The target is a dirigent protein from the grass family (Poaceae), or possibly one domain of it. The binding site is a surface of β-strands and adjoining loops that mixes aromatic, aliphatic, polar and charged side chains.

The target sequence is: MATFQITPVLVERNELKFSGLYMYHTTSGPNRNQESLVSKNGLGSLVANNWEVRDGPDPNAKVIARAQSMHMNTGVNQIWQNFFCLAFEDGRFKGSTFQVMGLDVVRGEWAIVGGTGEFSMATGAIYKKFHKKTSEGDIVELTIHGFCPVLEGSKQDNHCSSSGA

The starting design is a helical minibinder of 90 residues: SEEEAAVAEQILKDLVLNDLHGSIIRFMVEESDFPAEEKKKLLREYAADIEKKAREHLGKTNLPEVRARVRENAAQNLALVEEFLEELAQ

All structures and binding effects described here are computed rather than measured, and may be mistaken. Every mutation is in the binder, and each variant is compared with the parent sequence, the best design up to that point.

## Variant 1: His21, Phe27 and Glu31

Combining His21→Arg, Phe27→Gln and Glu31→Leu ranks far worse. In the parent, Phe27 in helix 2 lies against target Val105, Gly108 and Lys128 to Phe130. Among the binder's loop residues, His21 hydrogen-bonds to target Asp138 and Glu31 touches target Arg107. The variant cannot be placed reliably. Losing the aromatic ring is a plausible cause, but the mutations cannot be separated.

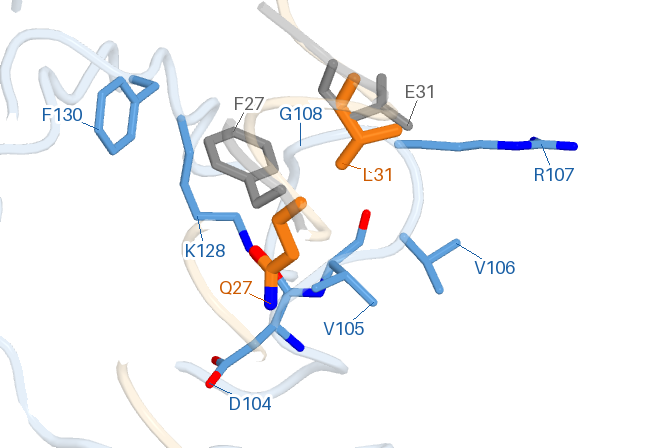
Phe27→Gln and Glu31→Leu are overlaid on the parent pose near target Val105, Arg107 and Phe130, with old side chains gray, new ones orange and target residues blue. Here and below, any dashes link polar atoms that lie close in one sampled model; only those that persist from model to model count as bonds in the text.

## Variant 2: Glu72

Glu72→Arg, in helix 4, is predicted to be neutral and is not kept. Glutamate hydrogen-bonds to target Asn41, whereas arginine only grazes it, suggesting that this bond contributes little.

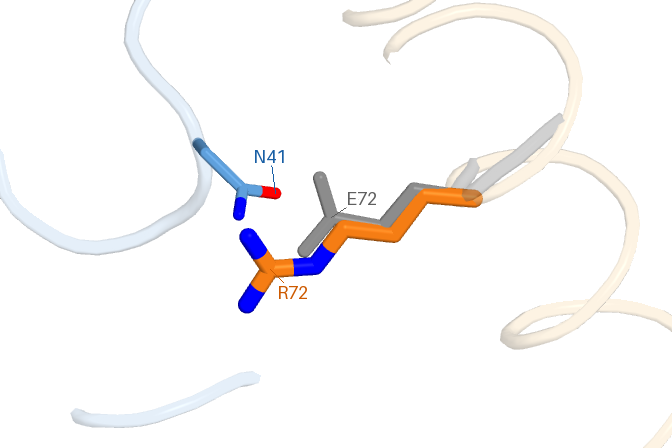
Glu72→Arg is shown beside target Asn41.

## Variant 3: Arg26

Arg26→Met, in helix 2, ranks worse. Arginine donates a hydrogen bond to the backbone of target Asn77, which methionine cannot replace, and the new side chain finds no stable partner. Neighbouring binder Phe27 also loses contact with target Lys129 and Phe130, so the helix may be seated less well.

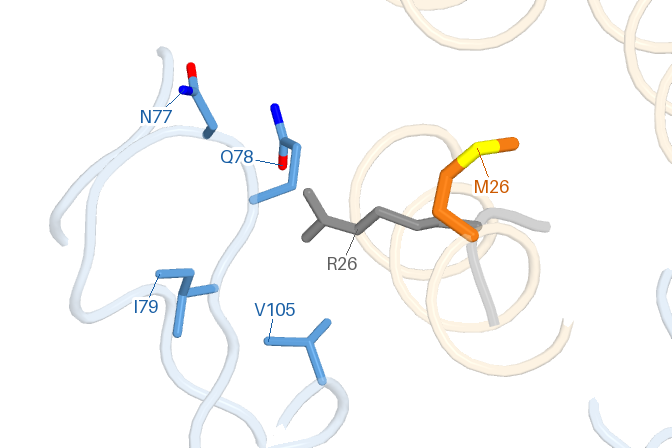
Arg26→Met is shown near target Asn77, Gln78 and Val105.

## Variant 4: Met28

Met28→Ile, also in helix 2, is predicted to be beneficial and enters the parent sequence. Both side chains rest on target Phe130. In binder helix 3, Leu42 shifts from target Lys133 to Phe130, while Tyr46 gains contact with that lysine. The branched isoleucine may improve how surrounding groups fit around the target's ring.

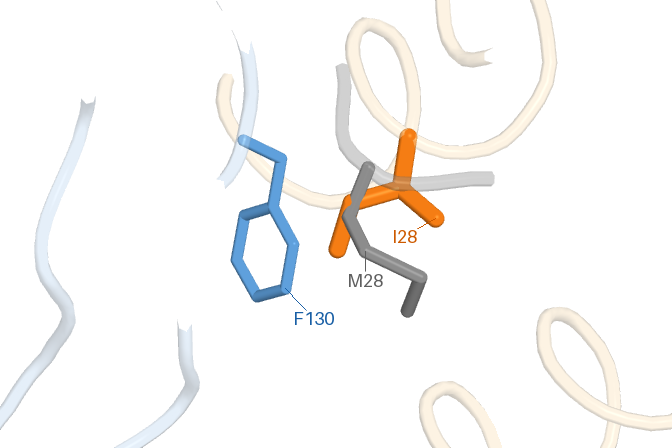
Met28→Ile is shown against target Phe130.

## Variant 5: Gln10

Gln10→Met, in helix 1, gives a large predicted loss. Glutamine only brushes target Arg32, and methionine has no lasting contact. Although hydrogen bonds appear elsewhere, binder Asp14 loses its salt bridge to target Arg32, and binder Ile24 and Leu42 leave target Phe130. The cost therefore seems indirect.

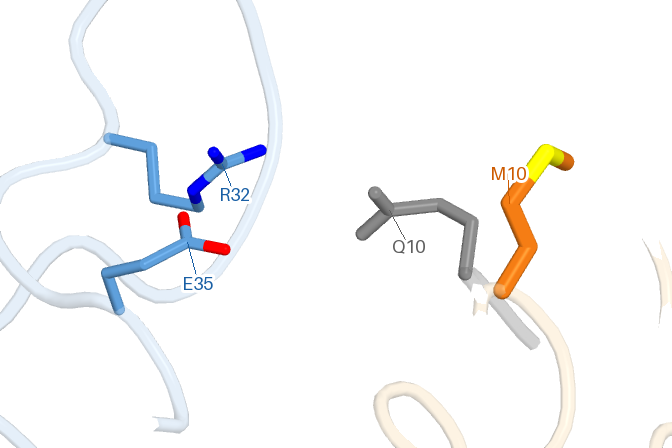
Gln10→Met is shown near target Arg32 and Glu35.

## Variant 6: Asp19

With Asp19→Leu, in the loop after helix 1, predicted binding is much weaker. Leucine keeps the contact with target Gln78 and adds one with target Asn41, but binder Phe27 separates from target Lys129 and Phe130. A bulky nonpolar group may be poorly suited to these polar amides.

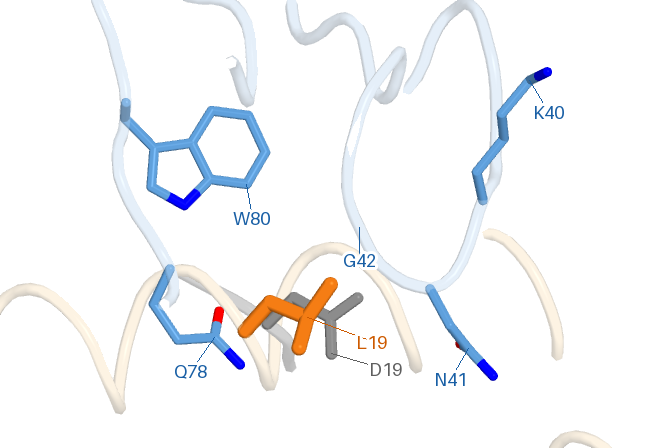
Asp19→Leu is shown among target Asn41, Gln78 and Trp80.

## Variant 7: Gln10, Val16 and Leu17

The predicted effect of Gln10→Ile, Val16→Ile and Leu17→His together is negative. Ile10 makes no persistent contact. At the end of helix 1, Ile16 keeps most of valine's partners but exchanges target Ser39 for Val47. In the following loop, His17 gives up target Arg32 and Val47 and hydrogen-bonds to target Thr27. These exchanges do not identify which mutation is responsible.

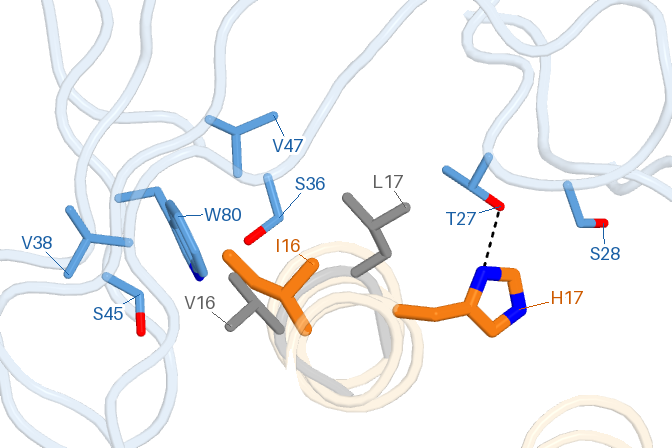
Val16→Ile and Leu17→His are shown with target Thr27, Ser36, Val47 and Trp80.

## Variant 8: Gly22

Gly22→Ala, in helix 2, is predicted to be strongly deleterious. Glycine lies just within reach of target Gln78, and the alanine variant has no dependable binding mode. There may be no room for a methyl group, or the backbone may need glycine's conformational freedom.

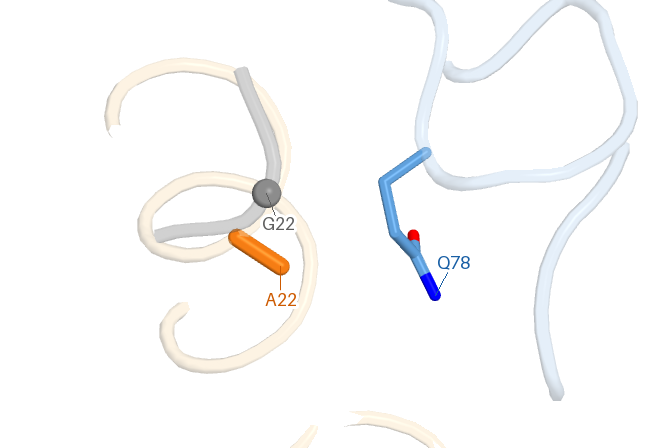
Gly22→Ala is overlaid on the parent pose beside target Gln78.

## Variant 9: Leu17, Asp19 and Ile28

Leu17→Asn, Asp19→Ser and Ile28→Met together give a predicted gain. All are carried forward, undoing the earlier change at position 28. Leucine's packing against target Arg32 and Val47 gives way to light contacts across a mostly polar patch that includes target Gln34. Ser19 releases target Gln78, and Met28 stays on target Phe130.

Binder Arg26 and Glu30 now reach target Val106, and binder Phe27 reaches target Val140, although the salt bridge to target Arg32 is lost. The altered loop may let helix 2 settle more closely, but no single mutation can be credited.

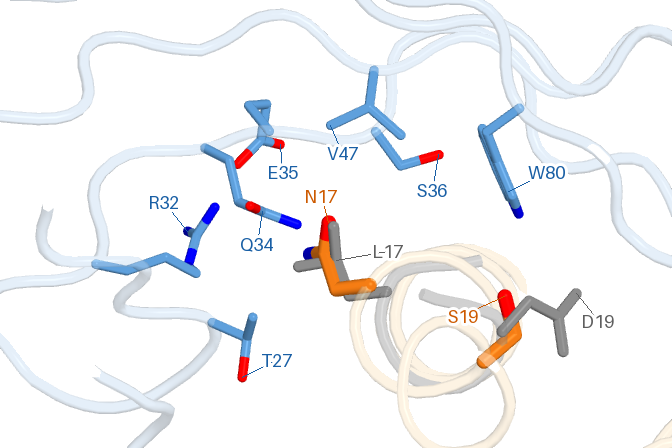
Leu17→Asn and Asp19→Ser are shown with target Thr27, Arg32, Gln34, Val47 and Trp80.

## Variant 10: Asn17

Asn17→Arg ranks far worse than the new parent sequence. In place of asparagine's light contacts, arginine forms a salt bridge with target Glu35 but also presses against target Arg32. Charge repulsion and added bulk probably outweigh the new pairing.

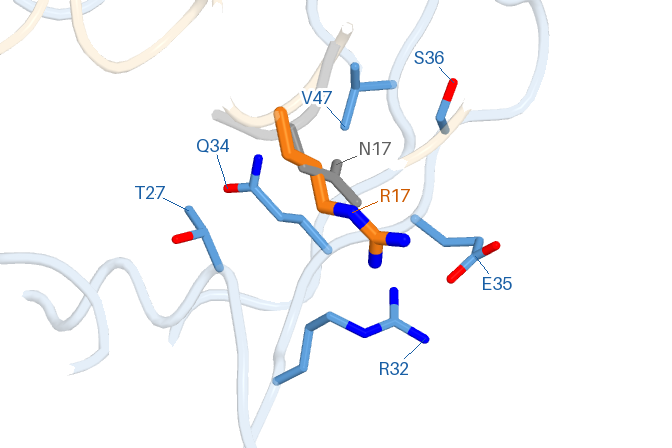
Asn17→Arg is shown near target Arg32, Gln34 and Glu35.

## Variant 11: Asn17, Leu42 and Glu45

A large predicted loss follows from Asn17→His, Leu42→Phe and Glu45→Gln. In the parent, both helix 3 residues touch target Lys133, but the variant's placement is too uncertain to assign contacts. Histidine at binder position 17 again accompanies a loss, though in neither case is it tested alone.

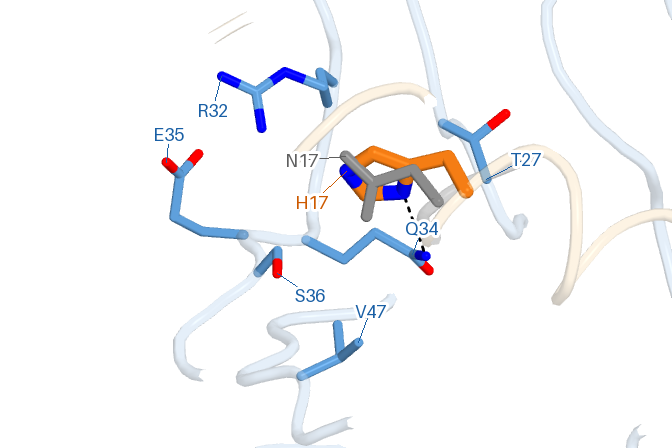
Asn17→His is shown with target Thr27, Arg32 and Gln34.

## Variant 12: Val16

Val16→Ala weakens predicted binding. Valine sits among target Ser36, Ser39, Ser45 and Trp80, of which alanine reaches only Ser39. The shorter side chain probably leaves this space underfilled, and a new hydrogen bond from binder Asn18 to target Thr27 does not compensate.

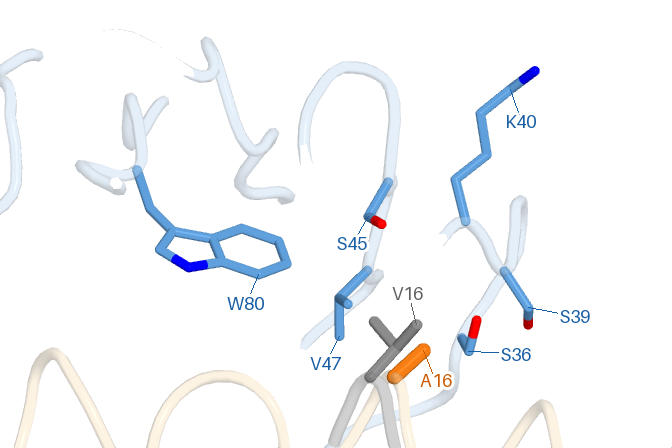
Val16→Ala is shown among target Ser36, Ser39, Ser45 and Trp80.

## Variant 13: Val16, Ser32 and Glu72

The combination of Val16→His, Ser32→Phe and Glu72→Tyr ranks far worse, and no trustworthy complex emerges. Each mutation introduces a ring. Crowding is conceivable where binder Val16 meets target Trp80, or where the binder's loop residue Ser32 meets target Phe130, but the cause is unresolved.

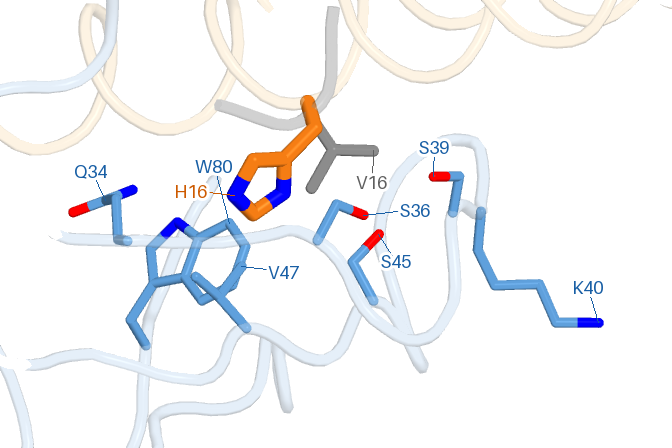
Val16→His is shown with target Ser36, Ser45, Val47 and Trp80.

## Variant 14: Glu45

Glu45→Arg, in helix 3, has a strongly negative predicted effect. Glutamate lies against target Lys133, whereas the variant lacks a well-defined position on the target. Placing a positive charge beside that lysine is a likely explanation.

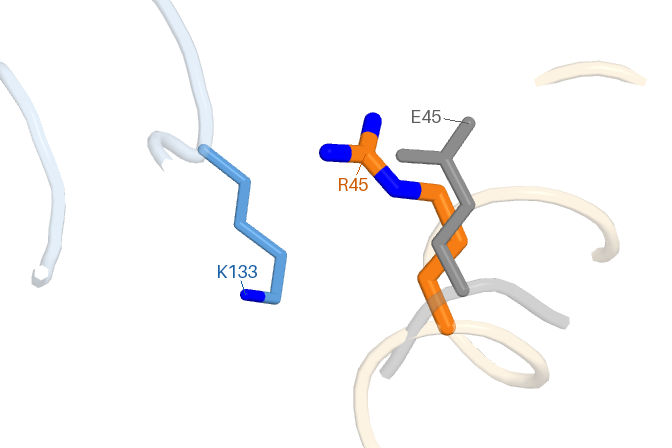
Glu45→Arg is shown near target Lys133.

## Variant 15: Tyr46

Predicted binding is much weaker with Tyr46→Glu. Tyrosine's packing against target Lys133 becomes a salt bridge, but binder Leu42 and Glu45 lose contact with that lysine, and binder Arg26 leaves target Val106. The ring may support the lysine's hydrocarbon stem in a way that a carboxylate cannot.

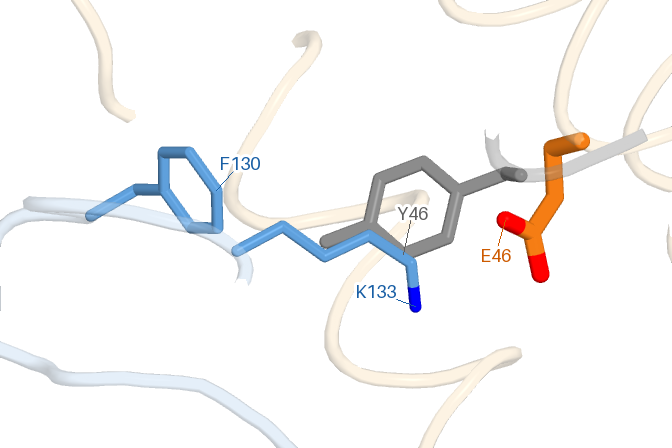
Tyr46→Glu is shown beside target Phe130 and Lys133.

## Variant 16: Glu30, Tyr46 and Arg69

Together, Glu30→Ala, Tyr46→Met and Arg69→Thr are predicted to be highly deleterious. Ala30 still touches target Val106 and Met46 still touches target Lys133, while Thr69 in helix 4 scarcely reaches arginine's partner, target Asn41. Binder Leu42 and Glu45 again part from the lysine, which fits an organising role for the tyrosine without isolating it.

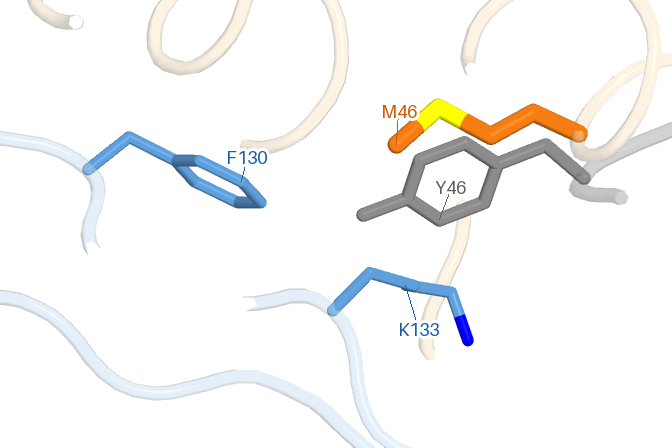
Tyr46→Met is shown beside target Phe130 and Lys133.

## Variant 17: Asp49

Asp49→Glu, in helix 3, ranks better and is adopted into the parent sequence. Either acid forms a salt bridge with target Lys133. Elsewhere, binder Asn17 now hydrogen-bonds to the backbone and side chain of target Gln34, while binder Glu31 and Glu45 lose their packing against target Arg107 and Lys133, respectively. Glutamate's extra methylene may preserve the charge pair while allowing a small adjustment across the interface.

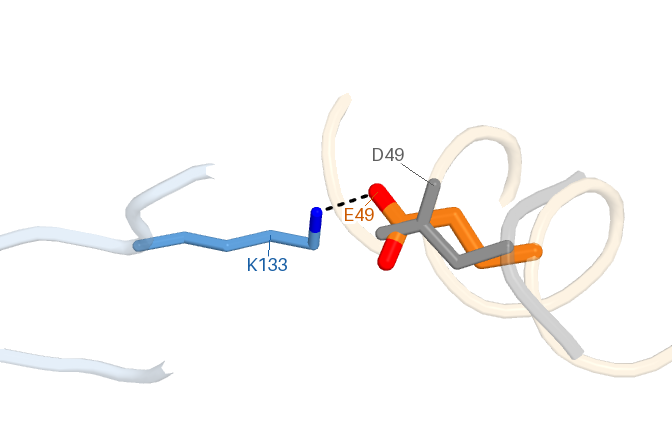
Asp49→Glu is shown with target Lys133.

## Variant 18: Asn18

Asn18→Val, in the loop after helix 1, brings a large predicted loss. Asparagine lightly touches target His25 and Thr27, whereas valine has no consistent partner. The binder shifts, and its Asn17 abandons target Gln34 for the backbone of target Thr27. The β-branched valine may disfavour the loop shape that asparagine permits.

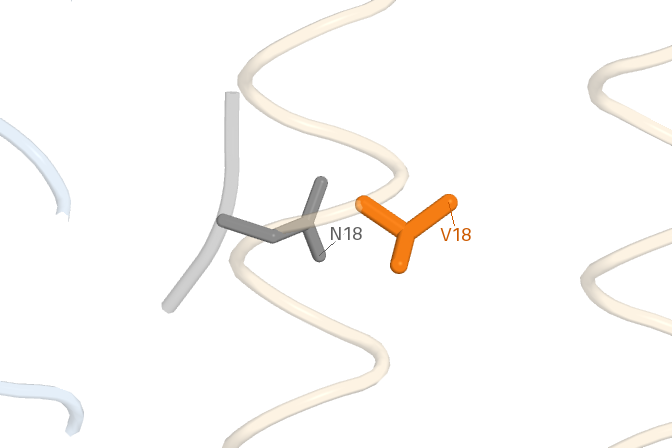
Asn18→Val is shown with the parent binder overlaid on the variant's pose.

## The resulting design

The best design is variant 17, which differs from the start by Leu17→Asn, Asp19→Ser and Asp49→Glu. It ranks far better than the starting design, and its interface is predicted with confidence.

Its sequence is: SEEEAAVAEQILKDLVNNSLHGSIIRFMVEESDFPAEEKKKLLREYAAEIEKKAREHLGKTNLPEVRARVRENAAQNLALVEEFLEELAQ

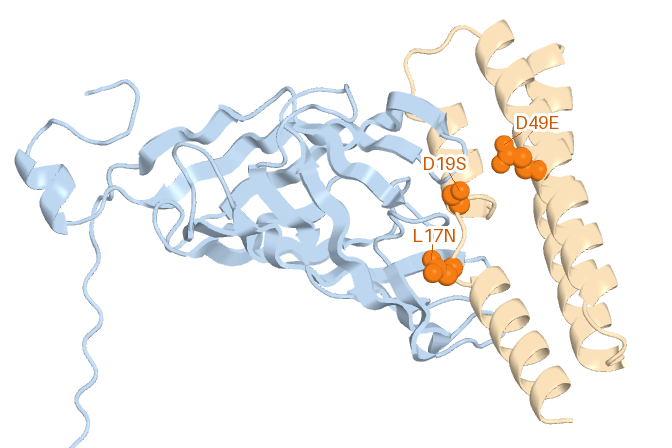
The whole final complex is shown with the target pale blue, the binder pale orange and the side chains that differ from the start as orange spheres.

## What the predictions favour

The predictions favour a hydrophobic centre around target Phe130. Binder Phe27 supplies an aromatic ring that also reaches target Val105, Val106 and Val140, supported by binder Phe34 and by methionine or isoleucine at position 28, with isoleucine ahead in the direct comparison. On the same helix, glycine is preferred to alanine at position 22, and arginine to methionine at position 26.

Around target Lys133, the favoured arrangement combines packing from binder Leu42 and Tyr46 with an acid at position 49, preferably glutamate. A positive charge at binder position 45 is best avoided, as is trading the tyrosine for another salt bridge.

In helix 1 and the following loop, binder Lys13 pairs with target Glu35, and valine is the best-ranked occupant of position 16, against target Trp80. Small polar residues suit binder positions 17 to 19, where Asn17 hydrogen-bonds to target Gln34 and the Ser19 backbone to target Thr27. The predictions disfavour arginine at position 17, beside target Arg32, and nonpolar replacements at binder positions 10, 18 and 19, even where the existing residue makes little direct contact.